The starting design is an antibody Fv, with chains VH and VL, set against a helix-turn-helix domain-containing protein from Lactococcus lactis.

Target sequence: MEYQPNDFLTTDEIAKYYGISKPTVYNRKNDMRLISRFQPAIKFGGRRIRFKELEEFFAYFGTPECRNELNRIKALNRSKK

Starting design: VH: QVQLQESGPGLVKPSETLSLTCTVSGFSVSSYTLSWIRQPPGKGLEWIGYIIHTGFTIFHSPLKSRVTISVDTSKNQFSLKLSSVTAADTAVYYCAKILRIKGHPGPFPIVFEYWGQGTLVTVSS VL: DIQMTQSPSSLSASVGDRVTITCRASENINNNLAWYQQKQGKAPKLLLYAADNLEDGVPSRFSGSGSGTDYTLTISSLQPEDFATYFCQHSRMVPPTFGQGTKLEIK

Co-folded model of the target and the binder:
């Protein structure tokens, strides 16, 4: 394991570590902000994410529960206008 | 050489807790995603859940209220507890290591690369 | 949940035969499919992942194909050690689910 649980990663480090694009990292970061368990791991004006919660979020992201939660939150945000 | 071995009681009474341990060699339990899968006699395979290196767990929804998976890094082991068992929980229980594939974020694909031998647990009075 | 349906449920074949087992997912799994071999009384063994990637140490007579919802495991020339039960499994999302199995027997 290259990173430790308490390490904070930049967008570039996340993209390199998982082999994904920077736009995908921004989209995952935005999804994390919507979920109360993961929002606190995003620090330094959104520039860094704690590795522990990043790994946990990717595990959660692959579940129907995560998809349903994100869909519900996004629908509520749209309806407030 | 990668090896996983299940251990625990082969007989559990109804309503009690099934408890199993997987002892691992050839890799560190703290470095990979680890899973429990079961197979009722003569039937298909059912995924129980997995635990990632941080201790975060995901379980099969019907079992979620009864299942605990945990890791003991000092012994290089991980465990399964299944509470309130019934005859329907009689199965061969396997521990497994999930394959790590570069360029795939999150737990995808969820592929069981190495399996333990399996241990039969019978739930009977 | 994604349901995996295998066909046939059982199959009799002779050594040297070409054998094909199919697997259908209830929705698109984007090639996120694994195949396992399970011999009587033993743990499953990974054969293929990502539909057509052969796991290290698996003989080249095993191959996979397919896309979308329909996938195939082929054994090009059956050997005595290939008589077993075969399972497909989608790896697309939680929960990963398995087909009910195909038992391959000696004719």
């Amino acid at each position: 394991m290259e990173y430790q649980p308490n390490d904070f990663l930049t967008t570039d480090e996340i993209a390199k570590y998982y082999g994904i694009s920077k736009p995908t990292v921004y989209n995952r970061k935005n999804d994390m902000r919507l979920i109360s368990r993961f929002q606190p791991a995003i620090k330094f004006g959104g520039r860094r994410i704690r590795f522990k919660e990043l790994e946990e979020f990717f595990a959660y992201f692959g579940t129907p529960e995560c998809r349903n939660e994100l869909n519900r939150i996004k629908a509520l945000n749209r309806s407030k206008k | 050489q990668v090896q996983l071995q299940e251990s625990g009681p082969g007989l559990v009474k109804p309503s009690e807790t099934l408890s199993l341990t997987c002892t691992v060699s050839g890799f560190s339990v703290s470095s990979y995603t680890l899973s429990w899968i079961r197979q009722p006699p003569g039937k298909g395979l059912e995924w129980i859940g997995y635990i990632i290196h941080t201790g975060f767990t995901i379980f099969h929804s019907p079992l979620k209220s009864r299942v605990t998976i945990s890791v003991d890094t000092s012994k290089n082991q991980f465990s399964l507890k299944l509470s309130s068992v019934t005859a329907a929980d009689t199965a061969v229980y396997y521990c497994a290591k999930i394959l790590r594939i570069k360029g795939h974020p999150g737990p995808f694909p969820i592929v069981f690369e190495y399996w333990g031998q399996g241990t039969l647990v019978t739930v009977s009075s | 949940d994604i349901q995996m349906t295998q066909s046939p449920s059982s199959l009799s074949a002779s050594v040297g035969d070409r054998v094909t087992i199919t697997c259908r997912a209830s929705e698109n799994i984007n090639n996120n499919l694994a195949w396992y071999q399970q011999k009587q009384g033993k743990a499953p063994k990974l054969l293929l992942y990502a539909a057509d990637n052969l796991e290290d140490g698996v003989p080249s007579r095993f191959s996979g194909s397919g896309s979308g919802t329909d996938y195939t495991l082929t054994i090009s020339s059956l050997q005595p050690e290939d008589f077993a039960t075969y399972f497909c499994q989608h790896s697309r999302m939680v929960p990963p689910t398995f087909g009910q199995g195909t038992k391959l027997e000696i004719k």

Residues are numbered sequentially along each chain, not by an antibody scheme, and binder residues are marked VH or VL. Every structure and outcome here is computed by a model, and none is measured in an experiment.

The Fv sits mainly on the target's stretch from K52 to E65. In CDR-H2, VH I52, H53, T54, F56 and I58 cover target K52, E55, E56, A59, Y60 and T63, along with R37. VH Y50 hydrogen-bonds to the backbone of target A59, and the framework's VH S61 to target E65. In CDR-H3, VH P105, P107 and F108 lie against target Y18, F58, A59 and G62. From CDR-L3, VL V94 reaches target G62 and T63.

## Candidate 1: VH 54 and 56

What happens when CDR-H2 takes two asparagines, VH T54N and F56N?

Result: The modelled interface deteriorates sharply, and the model cannot place the binder reliably. VH T54 had touched target K52 and hydrogen-bonded to E56, while VH F56 lay across target R37, E56, A59 and Y60. A small amide probably cannot replace that broad ring, but either change could be responsible.

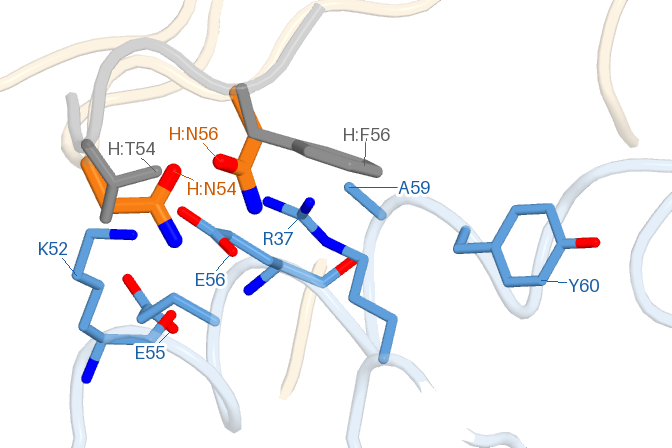
VH T54N and F56N laid onto the earlier pose near target R37, K52, E56 and Y60, with old side chains gray, new ones orange and target residues blue. Here and below, any dashes link polar atoms that lie close in one sampled model; only those that persist from model to model count as bonds in the text.

## Candidate 2: VH 52

How does the starting design respond to VH I52Q?

Result: It becomes a much poorer predicted binder, with no dependable pose. The isoleucine rests on target E55, E56 and A59. Even glutamates offer nonpolar carbons along their stems, and a flexible, polar glutamine probably fits that surface less well.

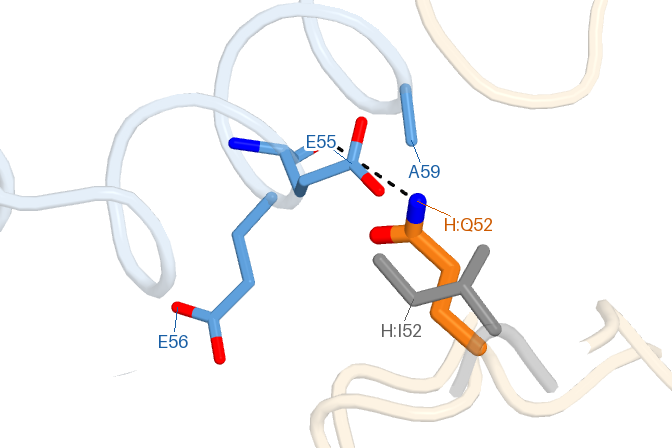
VH I52Q beside target E55, E56 and A59.

## Candidate 3: VL 92

What comes of VL R92F, an aromatic ring in place of a positive charge in CDR-L3?

Result: The modelled interface improves, and this becomes the best design so far. Neither residue touches the target consistently, so the contacts do not explain the gain. An effect on loop shape is possible.

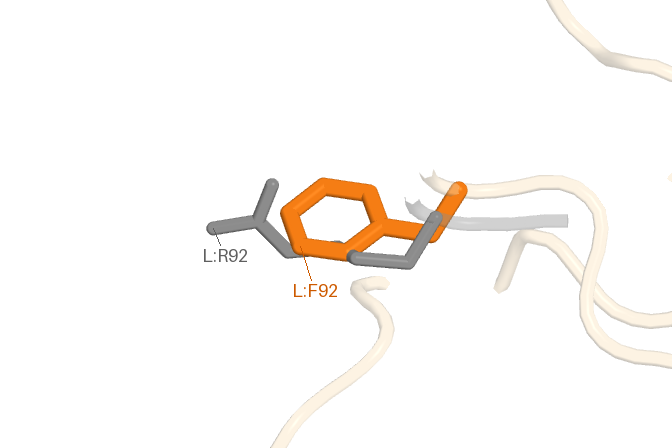
VL R92F, with no target residue near enough to draw.

## Candidate 4: VH 54

With VL F92 carried forward, what does VH T54E do?

Result: This is a far poorer predicted binder. The threonine's hold on target K52 and E56 disappears, and the glutamate finds no lasting partner. VH H53 picks up target K52 but loses its hydrogen bond to E55, and VH F56 slips off target A59 and Y60. A negative charge is plausibly unwelcome so near target E56.

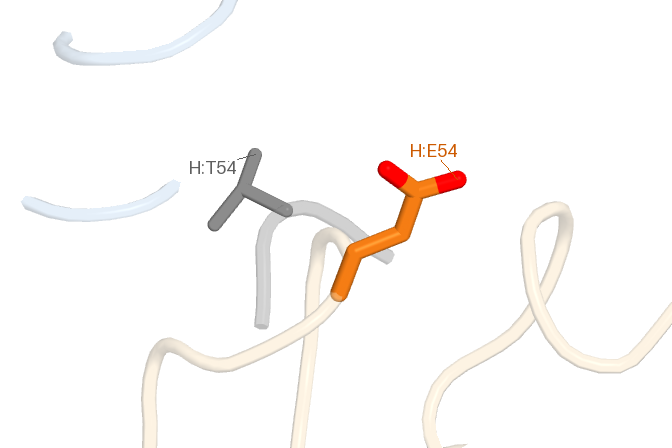
VH T54E, with the old binder laid onto the new pose and no target residue near enough to draw.

## Candidate 5: VH 56

And if lysine replaces phenylalanine, as VH F56K?

Result: The modelled interface deteriorates badly, leaving no trustworthy pose. Lysine might seem a partner for target E56, but the ring also covered target R37, A59 and Y60. Both candidates lacking it fare badly, which suggests that this patch favors a broad nonpolar face.

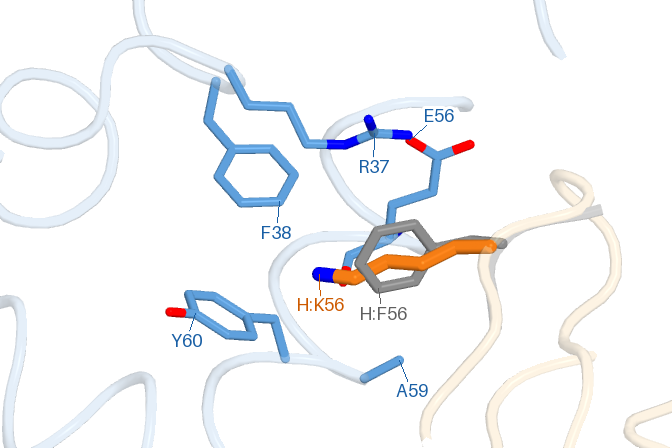
VH F56K laid onto the earlier pose, near target R37, E56, A59 and Y60.

## Candidate 6: VH 58

What follows from VH I58T, which keeps a branched side chain but makes it smaller and polar?

Result: The candidate is a poorer predicted binder. Isoleucine sits against target Y60 and T63, whereas threonine only grazes T63. It appears too short to fill the space beside the tyrosine.

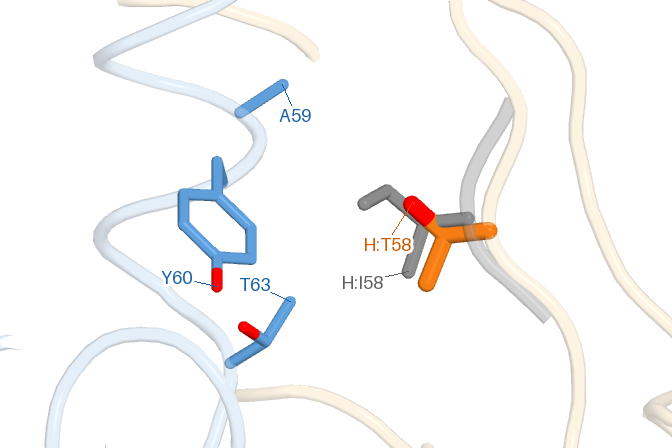
VH I58T near target A59, Y60 and T63.

## Candidate 7: VH 106 and 108

How does CDR-H3 take VH G106N together with F108Y?

Result: The pair gives a better predicted binder, and both changes join the best design so far. VH Y108 keeps the ring's contact with target A59 and G62, and its hydroxyl allows a new hydrogen bond to the A59 backbone. VH N106, like the glycine, only brushes the target around E55 and F58. The new bond is an attractive explanation, though this candidate alone cannot separate the changes.

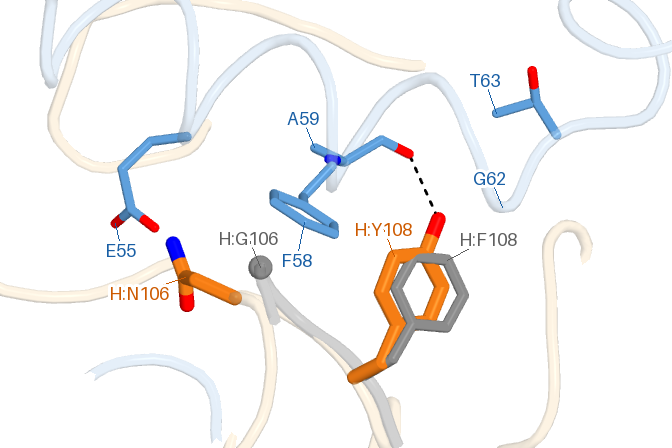
VH G106N and F108Y near target E55, F58, A59 and G62.

## Candidate 8: VL 94

What is the effect of VL V94P in CDR-L3?

Result: The modelled interface deteriorates greatly. Valine makes a backbone-to-backbone hydrogen bond with target G62. Proline still touches target G62 and T63, but it has no backbone NH to donate, and the bond is gone. VH Y108 gains target F58, while VH P105 and P107 lose their contacts, suggesting that the disturbance spreads into CDR-H3.

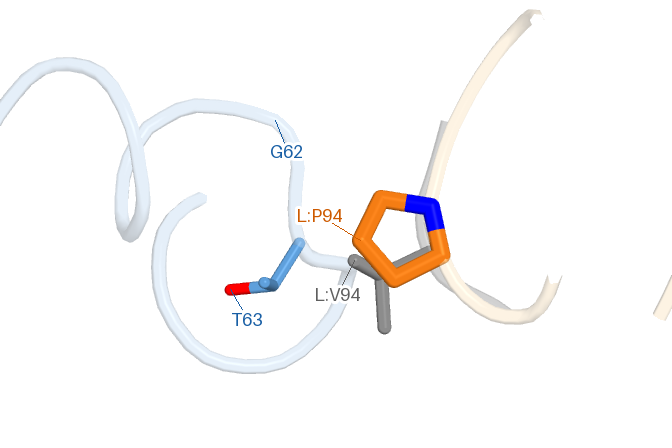
VL V94P beside target G62 and T63.

## Candidate 9: VH 99 and 108

Suppose VH L99G is combined with Y108F, a return to the original ring: what then?

Result: The outcome is a poorer predicted binder. VH F108 stays on target A59 and G62 but cannot make the hydrogen bond. VH I58 and P105 also lose packing, although VL V94 gains some. The missing hydroxyl may matter, but so may a loosened loop from glycine at VH 99, a position with no regular target contact either way.

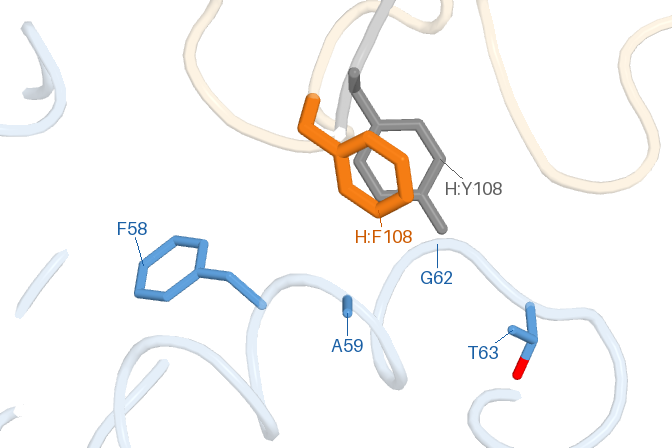
VH Y108F near target F58, A59, G62 and T63.

## Candidate 10: VL 93 and 94

What do VL M93N and V94Y do together?

Result: The modelled interface deteriorates steeply. VL 93 loses a faint touch on target G62. VL Y94 lies against target G62 and T63 and hydrogen-bonds to the A59 backbone, but valine's backbone bond to G62 is lost, as is the bond from VH Y108 to A59. The large ring may displace its neighbor, though the two changes are not tested apart.

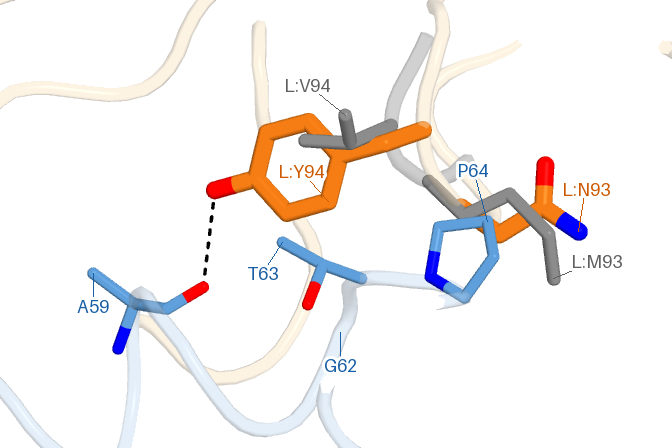
VL M93N and V94Y near target A59, G62, T63 and P64.

## Candidate 11: VL 91

What happens when VL S91G removes a side chain from CDR-L3?

Result: The modelled interface improves, making this the best design so far. Neither serine nor glycine has a persistent target contact, but VL V94 now packs against target G62 as well as bonding to it. Glycine's backbone freedom may let the loop settle closer.

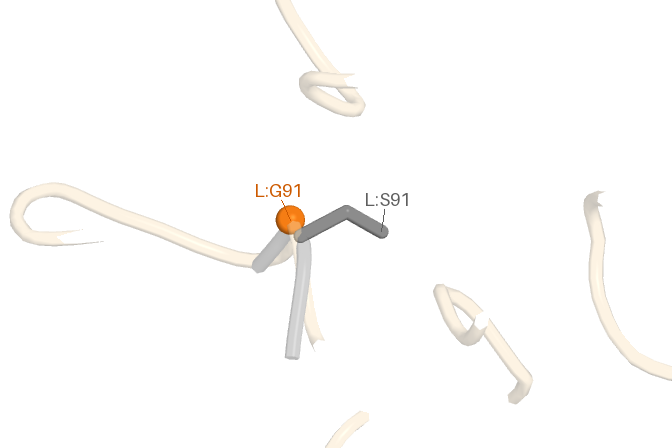
VL S91G, with no target residue near enough to draw.

## Candidate 12: VH 106

What does restoring glycine with VH N106G reveal?

Result: The modelled interface holds about level, and the asparagine stays. In the best design so far, VH N106 hydrogen-bonds to target E55, whereas glycine merely skims target Y18, F58 and A59. That bond seems to add little, which points to VH F108Y as the likelier source of the gain in candidate 7.

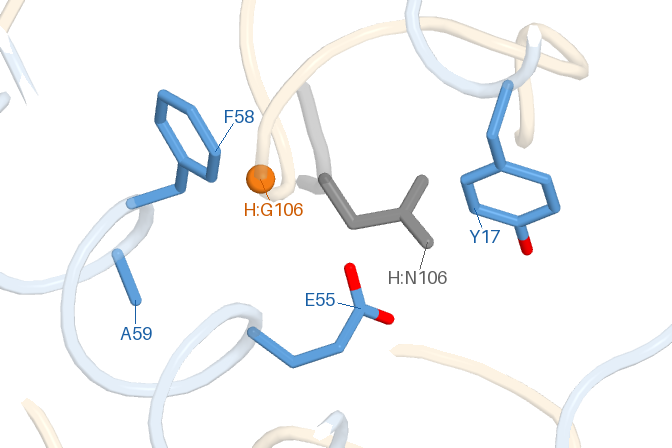
VH N106G near target Y17, E55, F58 and A59.

## Candidate 13: VH 52

How does a ring fare here, with VH I52H?

Result: The candidate is a much poorer predicted binder, and the model settles on no reliable pose. Histidine might in principle pair with a glutamate. Yet, like glutamine, it is more polar than isoleucine and differently shaped, and it probably cannot reproduce the packing on target E55, E56 and A59.

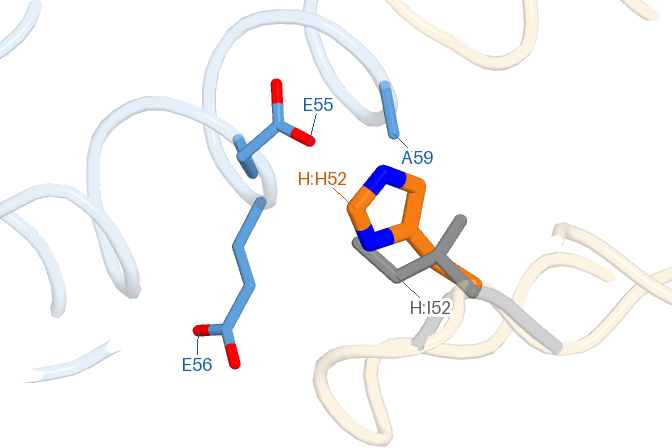
VH I52H laid onto the earlier pose, beside target E55, E56 and A59.

## Candidate 14: VH 54

What about the shorter acidic residue, VH T54D?

Result: The modelled interface deteriorates severely. Aspartate stays against target K52 and E56 and even forms a salt bridge with K52. However, it trades the threonine's hydrogen bond to E56 for a close approach of two negative charges. With both acids faring badly, the bond to target E56 appears to matter more than pairing with the lysine.

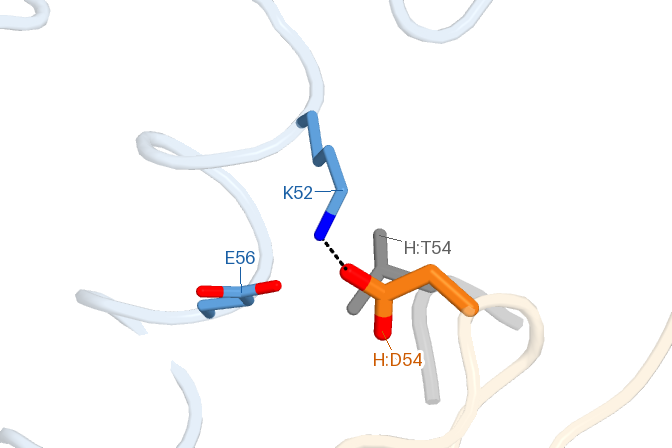
VH T54D beside target K52 and E56.

## Candidate 15: VH 58

What does a longer, unbranched side chain bring, as VH I58M?

Result: It yields a poorer predicted binder. Methionine still reaches target Y60 and T63, and VH Y50 regains a hydrogen bond to the target A59 backbone. But VH F56 loses target R37, VH S61 its bond to target E65, and VL V94 its packing on target G62. Taken with threonine, this suggests that isoleucine's size and shape both count.

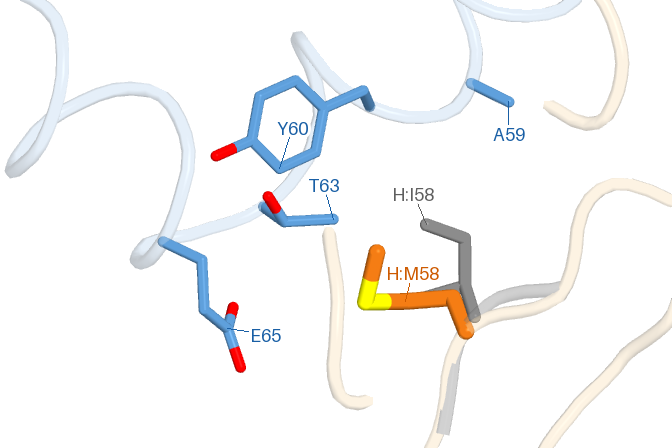
VH I58M near target A59, Y60, T63 and E65.

## Candidate 16: VH 50

What follows from VH Y50R, at the start of CDR-H2?

Result: The modelled interface deteriorates markedly. Tyrosine rests on target A59, which arginine scarcely reaches. VH I58 shifts from target Y60 to A59, VH H53 loses packing on target E55, and VH S61 its bond to target E65. A flexible, charged side chain seems ill suited to covering an alanine.

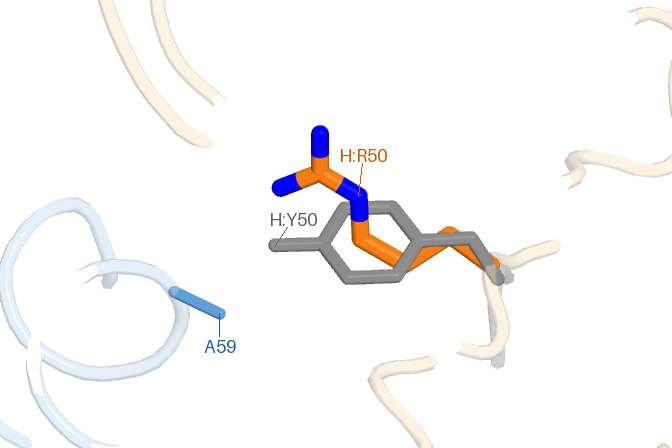
VH Y50R beside target A59.

## Candidate 17: VH 52

What does VH I52T do, with branching like isoleucine's on a smaller frame?

Result: This is a far poorer predicted binder. Threonine leaves target E55 and E56 and hardly meets A59. VH T54 loses its hold on target E56, and VH I58 moves off target Y60. All three replacements at VH 52 are more polar and fare badly, so isoleucine's nonpolar bulk probably seats the whole loop.

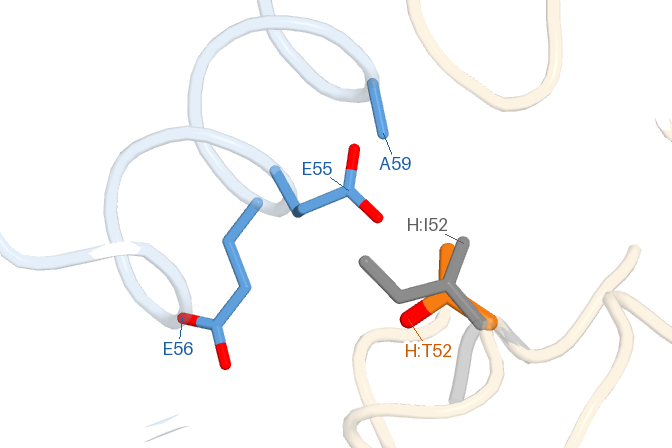
VH I52T beside target E55, E56 and A59.

## Candidate 18: VH 31

What comes of VH S31Y in CDR-H1?

Result: The modelled interface is essentially unchanged, and the serine stays. It only glances off target M1, and tyrosine makes no stable contact. The position appears to lie at the rim, where extra bulk finds little to hold.

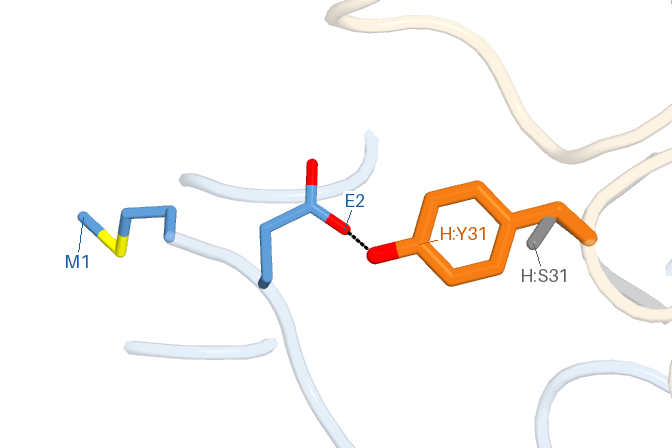
VH S31Y near target M1 and E2.

## What the predictions favor

The best design overall is candidate 11, carrying VH G106N and F108Y with VL S91G and R92F. It is a far better predicted binder than the start, and its interface is modelled with confidence.

Final design: VH: QVQLQESGPGLVKPSETLSLTCTVSGFSVSSYTLSWIRQPPGKGLEWIGYIIHTGFTIFHSPLKSRVTISVDTSKNQFSLKLSSVTAADTAVYYCAKILRIKGHPNPYPIVFEYWGQGTLVTVSS VL: DIQMTQSPSSLSASVGDRVTITCRASENINNNLAWYQQKQGKAPKLLLYAADNLEDGVPSRFSGSGSGTDYTLTISSLQPEDFATYFCQHGFMVPPTFGQGTKLEIK

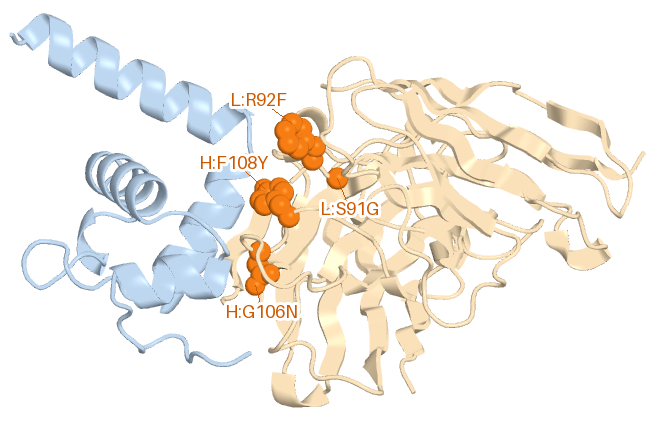
The final complex, with the target pale blue, the binder pale orange and side chains that differ from the start as orange spheres.

The predictions favor a binder that covers the target's helical surface around E55, E56, A59 and Y60 with closely fitted, uncharged side chains. CDR-H2 carries much of this: aromatic rings at VH 50 and 56, isoleucines at VH 52 and 58, and a small, neutral hydrogen-bond donor, threonine, at VH 54 for target E56. VH H53 and S61 add bonds to target E55 and E65, though neither is varied.

Further along, the target offers its backbone. The models favor tyrosine at VH 108, bonding to target A59, and valine at VL 94, with its backbone bonded to target G62. Glycine at VL 91 and phenylalanine at VL 92 seem to help indirectly, while the changes tried at VH 31 and 106 matter little.

The predictions argue against acids at VH 54, positive charges replacing the rings at VH 50 and 56, polar residues at VH 52, and shorter or unbranched ones at VH 58. They also disfavor proline, and possibly a bulky ring, at VL 94. Although this surface carries several charges, preserving the fit serves the modelled interface better than any of the charged replacements tried.